# A nanobody against an exposed strand of a phosphoglycerate mutase family protein

An exposed strand offers backbone hydrogen bonds, but water can satisfy those too, so a binder must also match the side chains around it. On this target, a phosphoglycerate mutase family protein, that means fitting aliphatic, aromatic, polar and charged groups side by side.

Target sequence: MNNSYILLRHAHSRFSSDDFNRTLSEKGFSSLEQLEFLNACKIDYFISSPYKRAFETVNSSPVQFDKIVLDNRLRERKLSSRFIEDTEFEKTIQYLWQNPDKSLIGGESNREALNRILDLFADLEERYSDKTILLSSHGNLLGILINHFDSSFDYEKWEQMTFPDCFLIDRNGIVKRIMKD

Starting nanobody: QVQLVESGGGLVQAGGSLKVSCAASGRSLSDYNMAWFRQAPGKEREFVSGILMNRSTNYADSVKGRFTISRDNTKNTVSLQMDSLKPEDTAVYYCAASTVITRRGFVPEEDAYWGQGTQVTVSS

Co-folded model of the target and the binder:
């Protein structure tokens, strides 16, 4: 790859039926001080999911930036168009990890979610060289992407991600967690 | 590539109302932040109102409380409802699309797509 990427999972958010615009929780806002170390990373470009919680994680933090590009390819993996009961949630996620080409009704498979974020990567790799690009996004999508670069990043490691959480993909495609906690 | 076409301009008496619309083709507006700008004769183009992908809105001080921006992603349109119109609102109104925001808000000067404009004339 021609660039390095910083993957940022949004901070803890409030529950709301308005998924697109639900905000960070009080705990989420108070955790944003943990992101100050990103100012030392010399980030050239900031790209965020348009979902409010992902944008707020950058915009309300001490991280310095001039502009943010919003890109729908960074939105969370859609699980289903149908309601999934809490008791079925973990089994459903495990099924999708074991069956990357399968999807629920109205949802995205792991491969479909991966393909759209890799499409964004292709655009960025064509447009930029020798840059550090921060991507503010969501836990399922970022876990799927990390697994693409590092097959040891499995369902169990995805479960261990925090709110917020932060990973680096270097120019050689090597992934490491860089969160300061 | 997205193409933008404004409509709904016309002549209206002061104190009246008018709705301008911007239809997009080529790409879905769900992928863009949208804004209205206007340019009066002999003046520079100025920001009027913006609406982000997440539906957050902002307005120039001169139009706050009188103008309302909205988007309809299923019809692939963005609209500006203009109430309590004044002669000073006379201008060509332009629709703009961009993916970029700044700390100052929507500034479509980089990589923005523009429509051809629609004339709004407010008579006394």
């Amino acid at each position: 790859m021609n660039n390095s990427y910083i993957l940022l999972r949004h901070a803890h958010s409030r529950f709301s039926s308005d998924d697109f615009n639900r905000t960070l929780s009080e705990k989420g806002f108070s955790s944003l001080e943990q992101l100050e170390f990103l100012n030392a990373c010399k980030i050239d470009y900031f790209i965020s999911s348009p979902y409010k919680r992902a944008f707020e994680t950058v915009n309300s933090s001490p991280v310095q930036f001039d502009k943010i590009v919003l890109d729908n390819r960074l939105r969370e993996r859609k699980l289903s168009s149908r309601f999934i009961e809490d008791t079925e949630f973990e089994k459903t996620i495990q099924y999708l990890w074991q069956n990357p080409d399968k999807s629920l009704i109205g949802g995205e498979s792991n491969r479909e979610a991966l393909n759209r974020i890799l499409d964004l990567f292709a655009d960025l790799e064509e447009r930029y060289s020798d840059k550090t690009i921060l991507l503010s996004s969501h836990g399922n999508l970022l876990g799927i992407l990390i697994n693409h670069f590092d097959s040891s990043f499995d369902y169990e490691k995805w479960e261990q991600m925090t709110f917020p959480d932060c990973f680096l993909i270097d120019r050689n495609g090597i992934v490491k967690r860089i969160m300061k906690d | 590539q997205v193409q933008l076409v404004e409509s709904g301009g016309g002549l209206v008496q002061a104190g009246g109302s008018l709705k301008v619309s911007c239809a997009a083709s080529g790409r879905s507006l769900s992928d863009y932040n949208m804004a209205w700008f206007r340019q009066a004769p002999g003046k520079e183009r100025e920001f009027v109102s913006g609406i982000l992908m997440n539906r957050s809105t902002n307005y120039a001080d001169s139009v706050k409380g009188r103008f309302t921006i909205s988007r309809d992603n299923t019809k692939n349109t963005v609209s500006l409802q203009m109430d309590s119109l004044k002669p000073e609102d006379t201008a060509v109104y332009y629709c703009a699309a961009s993916t970029v925001i700044t700390r100052r808000g929507f500034v479509p000067e980089e990589d923005a797509y523009w429509g051809q404009g629609t004339q709004v004339t407010v008579s006394s």

All structures and outcomes here come from computational prediction, and none is measured. Residues are numbered sequentially along each chain, not by an antibody scheme.

At the start, binder T99 and I101 in CDR3 pair backbone to backbone with target L70 and I68. Binder V100 and E110 meet target K67, while binder R103 reaches the loop before the strand. In CDR2, M53 and N54 lie against target P50, L70 and F20, and in CDR1, S30 and D31 hydrogen-bond to target N72. Each trial edits the baseline, meaning the best design so far.

## 1. D31T

For D31T in CDR1, the model expects binding to fall sharply. Binder D31 hydrogen-bonds to target N72, and with threonine there the nanobody cannot be placed reliably. Threonine is branched and uncharged, so its hydroxyl probably makes a poor substitute for a carboxylate facing the asparagine amide. The baseline keeps D31.

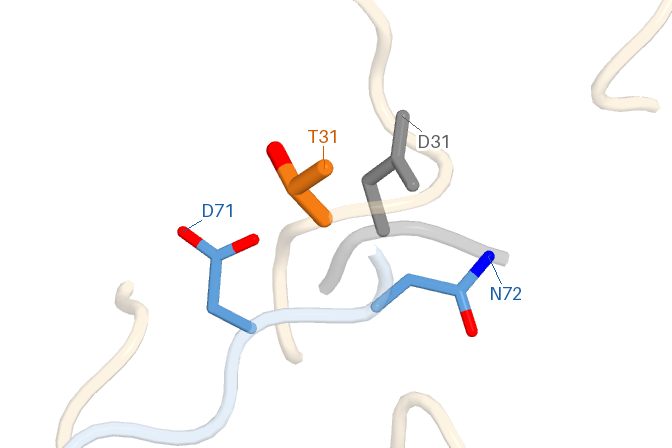
D31T beside target D71 and N72, with the old side chain in gray, the new one in orange and target residues in blue. Each close-up shows one of several predicted models, with close polar atoms joined by dashes; only those that persist from model to model count as bonds in the text.

## 2. N54D

For the N54D variant, the predicted affinity declines steeply. Binder N54 in CDR2 rests against target F20, whereas the aspartate version finds no dependable binding position. The two side chains have nearly the same shape, which suggests that the cost lies in putting a negative charge beside an aromatic ring, or in losing the amide's hydrogen-bond donor. N54 stays.

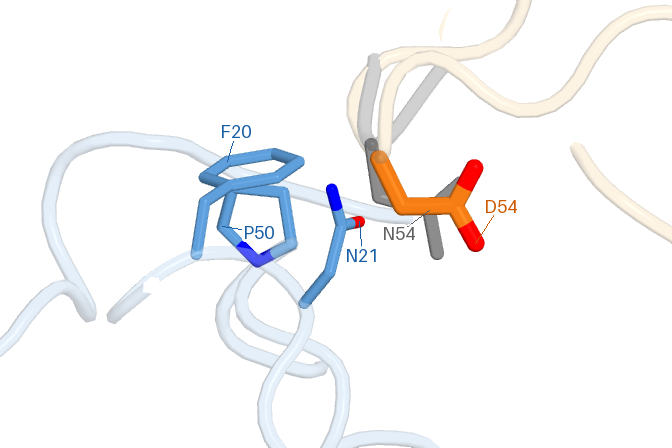
N54D with target F20, N21 and P50.

## 3. L29I

Introduce L29I and what you get is a large improvement in predicted binding. Neither leucine nor isoleucine at this CDR1 position keeps up a contact with the target. The gains appear elsewhere: binder R55 forms a salt bridge with target D18, the backbone of binder R103 hydrogen-bonds to target N59, and binder P108 settles against target K67. Moving the side-chain branch closer to the backbone may adjust the nanobody's internal packing and how it presents its loops. L29I enters the baseline.

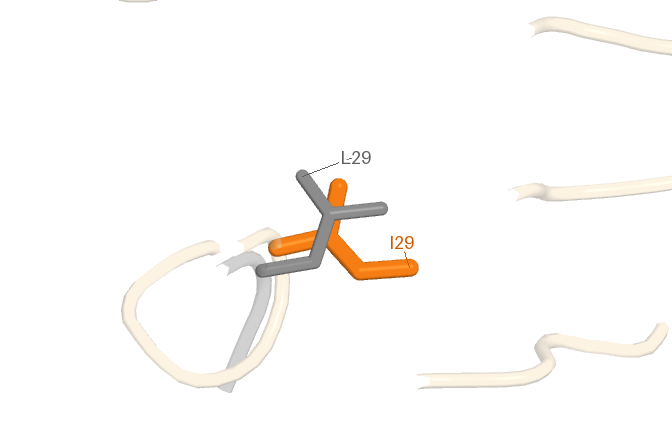
L29I, with no target residue near enough to be shown.

## 4. S56D

Under S56D, modelled binding to the target is much worse. Binder S56 in CDR2 only grazes target N21, while aspartate forms a salt bridge with target K52. Meanwhile, binder N54 loses a hydrogen bond to the target P50 backbone, binder R55 loses its bridge to target D18, and binder R103 loses its backbone bond to target N59. The new charge pair may draw the nanobody out of a better alignment. The edit is dropped.

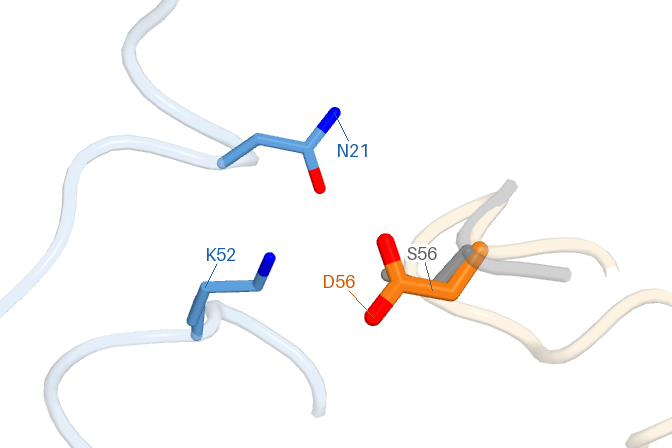
S56D with target N21 and K52.

## 5. R55G

For R55G, the model expects a large fall in binding. Binder R55 in CDR2 pairs with target D18 and lies against target F20, and glycine holds no lasting contact. Arginine offers a charge for the carboxylate and a long side chain for the ring. Glycine supplies neither and may also loosen the loop. The baseline retains R55.

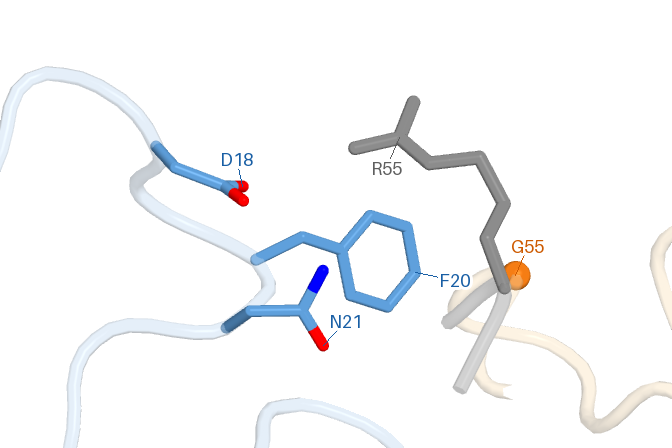
R55G with target D18, F20 and N21.

## 6. T99N

For the T99N variant, the computed affinity declines. The backbone hydrogen bond from this CDR3 position to target L70 survives. However, binder N54 loses its bond to target P50, binder R55 its bridge to target D18, and binder R103 its backbone bond to target N59. The local contact does not explain the result, though a β-branched threonine may hold an extended backbone better than asparagine does. T99 stays.

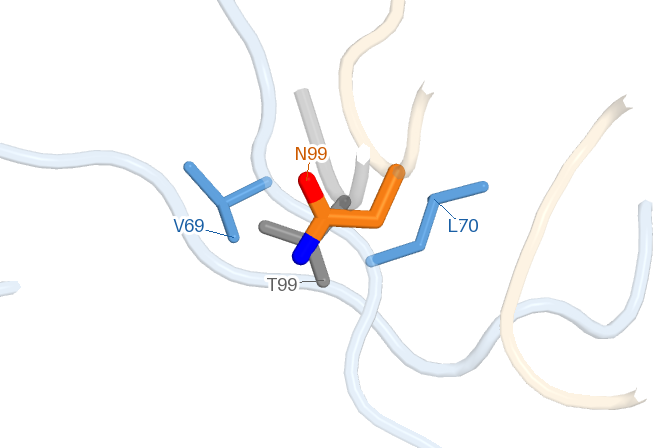
T99N with target V69 and L70.

## 7. S30G

Introduce S30G and the prediction is a decline in binding. Glycine preserves the backbone hydrogen bond from this CDR1 position to target N72. What disappears is the set of contacts that arrived with L29I, linking binder R55, R103 and P108 to target D18, N59 and K67, respectively. A more flexible CDR1 plausibly undoes that arrangement. The baseline keeps serine.

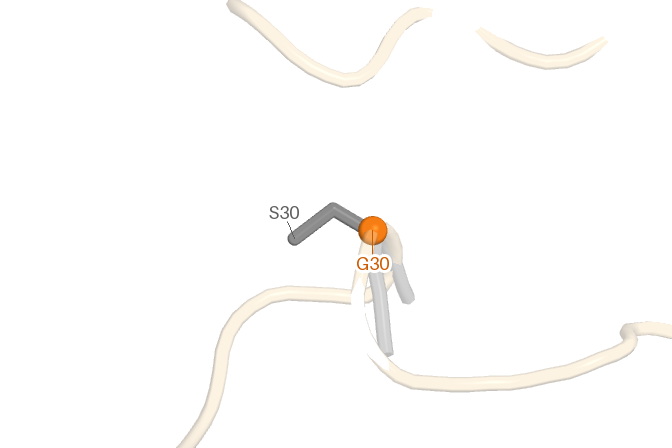
S30G, with no target residue close enough to be drawn.

## 8. M53T

Under M53T, binding is predicted to be far worse. Binder M53 in CDR2 nestles against target P50 and L70, and the threonine variant yields no trustworthy arrangement of the complex. Methionine is long, flexible and nonpolar, which suits these hydrocarbon surfaces. Threonine is probably too short and too polar to cover them. The edit is not kept.

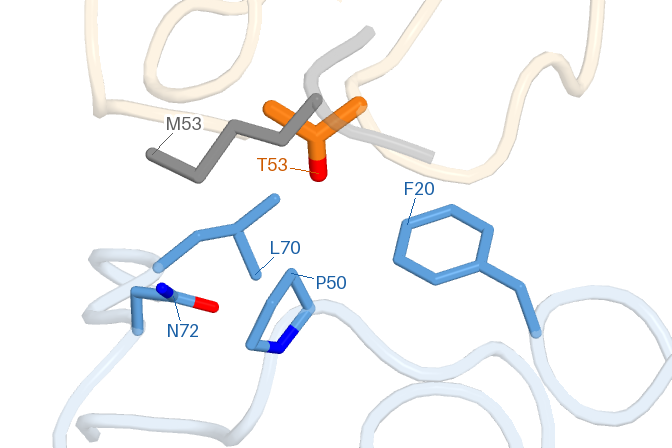
M53T with target F20, P50, L70 and N72.

## 9. S56E

For S56E, the model expects binding to fall steeply. Like aspartate, glutamate trades the faint contact with target N21 for a salt bridge to target K52. Binder N54 again loses its bond to the target P50 backbone, and binder R55 leaves both target D18 and F20. Acids of different lengths fare alike, which suggests that engaging this lysine conflicts with the neighboring CDR2 contacts. S56 stays.

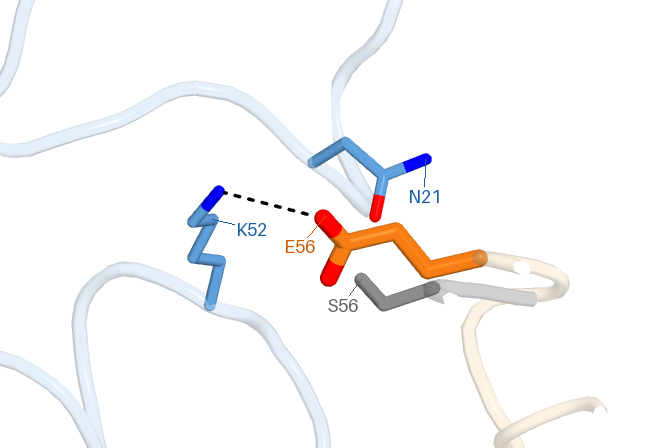
S56E with target N21 and K52.

## 10. R103S

For the R103S variant, the predicted affinity drops sharply. Binder R103 in CDR3 hydrogen-bonds to the backbones of target N59 and V63, lies along target N59 and F65, and also bonds to that asparagine through its own backbone. With serine, the nanobody's placement becomes uncertain. So short a side chain probably cannot span this surface. The baseline keeps R103.

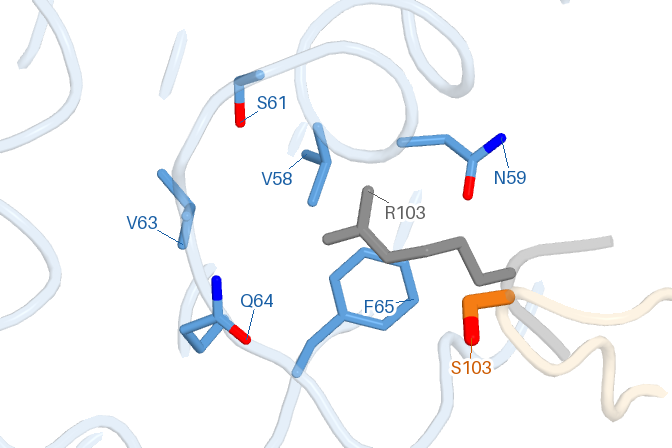
R103S with target V58, N59, S61, V63, Q64 and F65.

## 11. F106R

Introduce F106R and what you get is an improvement in modelled binding. Neither residue at this CDR3 position touches the target consistently, so the contacts do not explain the gain. A charged side chain may sit more comfortably in solvent or alter the loop's shape, but that is conjecture. F106R joins L29I in the baseline.

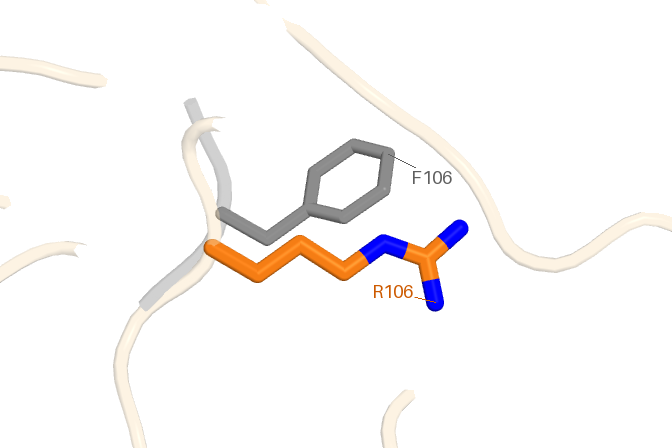
F106R, with no target residue near enough to appear.

## 12. M53P

Under M53P, computed binding to the target is much worse. Proline touches target F20 but gives up methionine's contacts with target P50 and L70. Binder S30 and D31 lose their hydrogen bonds to target N72, and binder N54 loses its bond to the target P50 backbone. Like threonine, proline probably lacks the reach, and its ring may also distort CDR2. M53 stays.

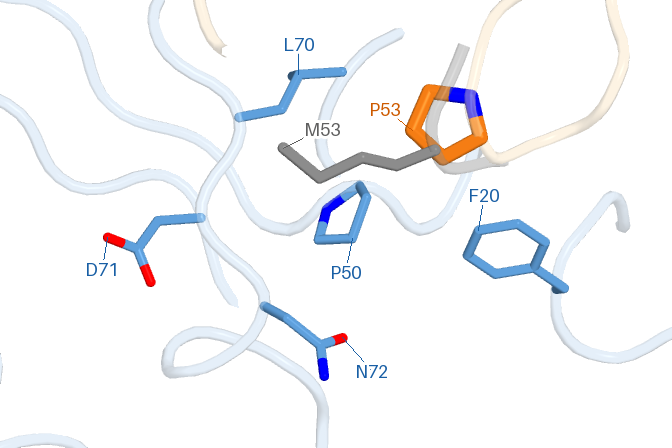
M53P with target F20, P50, L70, D71 and N72.

## 13. D111W

For D111W, the model expects a large fall in binding. In the current baseline, binder D111 in CDR3 forms a salt bridge with target K67, as does binder E110. The tryptophan variant has no reliably predicted position on the target. The lost charge, the added bulk or both could be responsible. The edit is dropped.

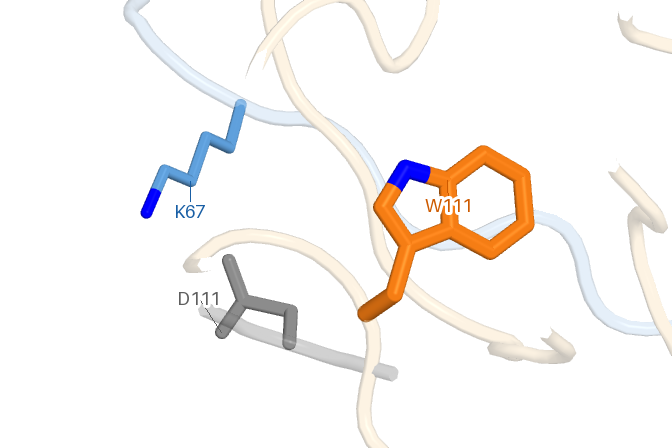
D111W with target K67, the variant laid onto the earlier design's pose.

## 14. M53W

For the M53W variant, the predicted affinity declines. Tryptophan keeps the contacts with target P50 and L70, extends to target F20 and F55, and hydrogen-bonds to the target P50 backbone. Yet binder S30 and D31 lose their bonds to target N72, and binder N54 no longer rests on target F20. The large ring seems to cover the nonpolar patch at its neighbors' expense. That coverage may be why the loss is milder than with threonine or proline. The baseline keeps methionine.

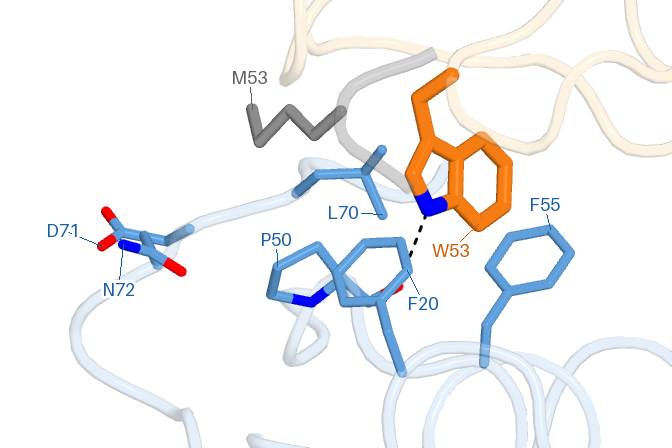
M53W with target F20, P50, F55, L70, D71 and N72.

## 15. D111E

Introduce D111E and there is no clear shift in predicted binding. Glutamate maintains the salt bridge to target K67 despite its extra methylene. Set beside D111W, this suggests that the position favors a carboxylate and allows some latitude in length. With no clear gain, D111 stays.

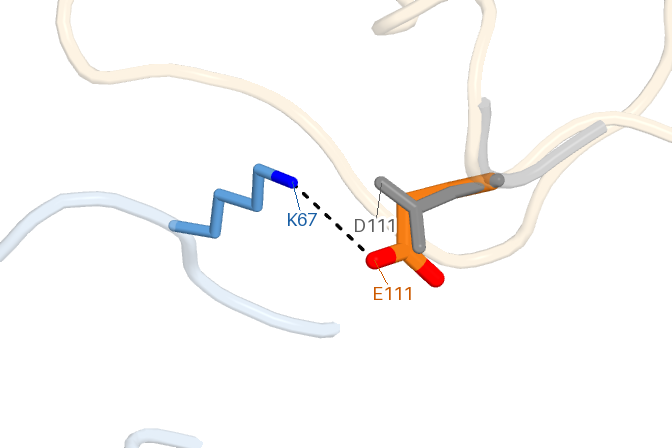
D111E with target K67.

## 16. R103K

Under R103K, modelled binding is essentially unaffected. Lysine retains the hydrogen bond from its own backbone to target N59 and still lies against target F65. It gives up arginine's bonds to the target N59 and V63 backbones, along with the packing against that asparagine. Since serine fares so poorly, a long, positively charged side chain appears to matter more than those particular bonds. The baseline retains R103.

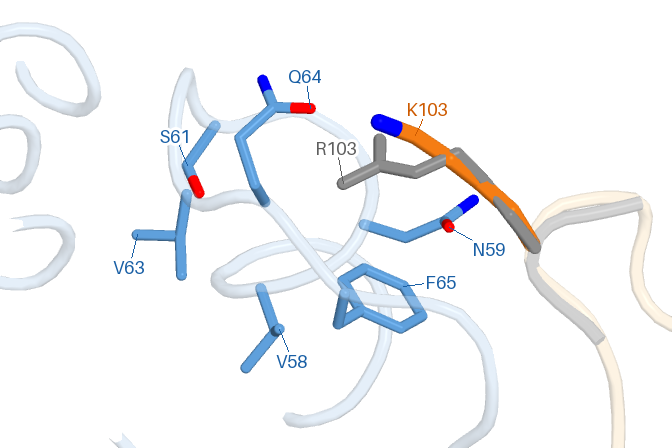
R103K with target V58, N59, S61, V63, Q64 and F65.

## The resulting design

The best design carries L29I and F106R, and it is predicted to bind far better than the starting nanobody.

Final sequence: QVQLVESGGGLVQAGGSLKVSCAASGRSISDYNMAWFRQAPGKEREFVSGILMNRSTNYADSVKGRFTISRDNTKNTVSLQMDSLKPEDTAVYYCAASTVITRRGRVPEEDAYWGQGTQVTVSS

Its interface is modelled with confidence, although neither edited residue makes a steady contact with the target. Compared with the start, it adds hydrogen bonds from binder N54 to target P50 and from binder R103 to target N59, and it brings binder P108 and D111 onto target K67. The bridge from binder R55 to target D18, seen after L29I, is not among its steady contacts.

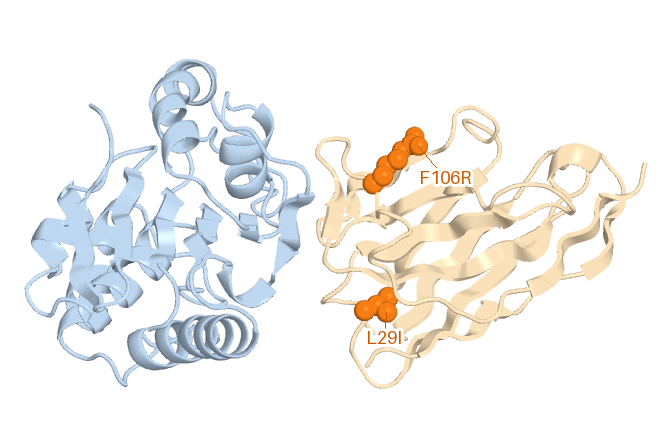
The whole final complex, with the target in pale blue, the binder in pale orange and the side chains changed by L29I and F106R as orange spheres.

## What this target wants from a binder

The predictions favor a CDR3 that pairs with the target strand at I68 and L70, with threonine preferred to asparagine at binder position 99. Binder I101 covers target F55, I68 and L70, while binder V100, P108 and E110 surround target K67, though no trial tests these binder residues. Binder position 111 does well with either acid facing that lysine, and position 103 with either arginine or lysine against target F65.

In CDR2, the predictions favor a flexible, nonpolar methionine at 53 against target P50 and L70, a neutral amide at 54 beside target F20, and arginine over glycine at 55. In CDR1, they favor serine at 30 and aspartate at 31, facing target N72. Away from direct contact, they prefer isoleucine at binder position 29 and arginine at 106.

The binder changes they disfavor are acids at 54 or 56, glycine at 30 or 55, threonine at 31, short side chains at 53 or 103, and tryptophan at 53 or 111. On this surface, an added salt bridge or a broader nonpolar contact goes with weaker predicted binding when the neighboring hydrogen bonds are lost in exchange.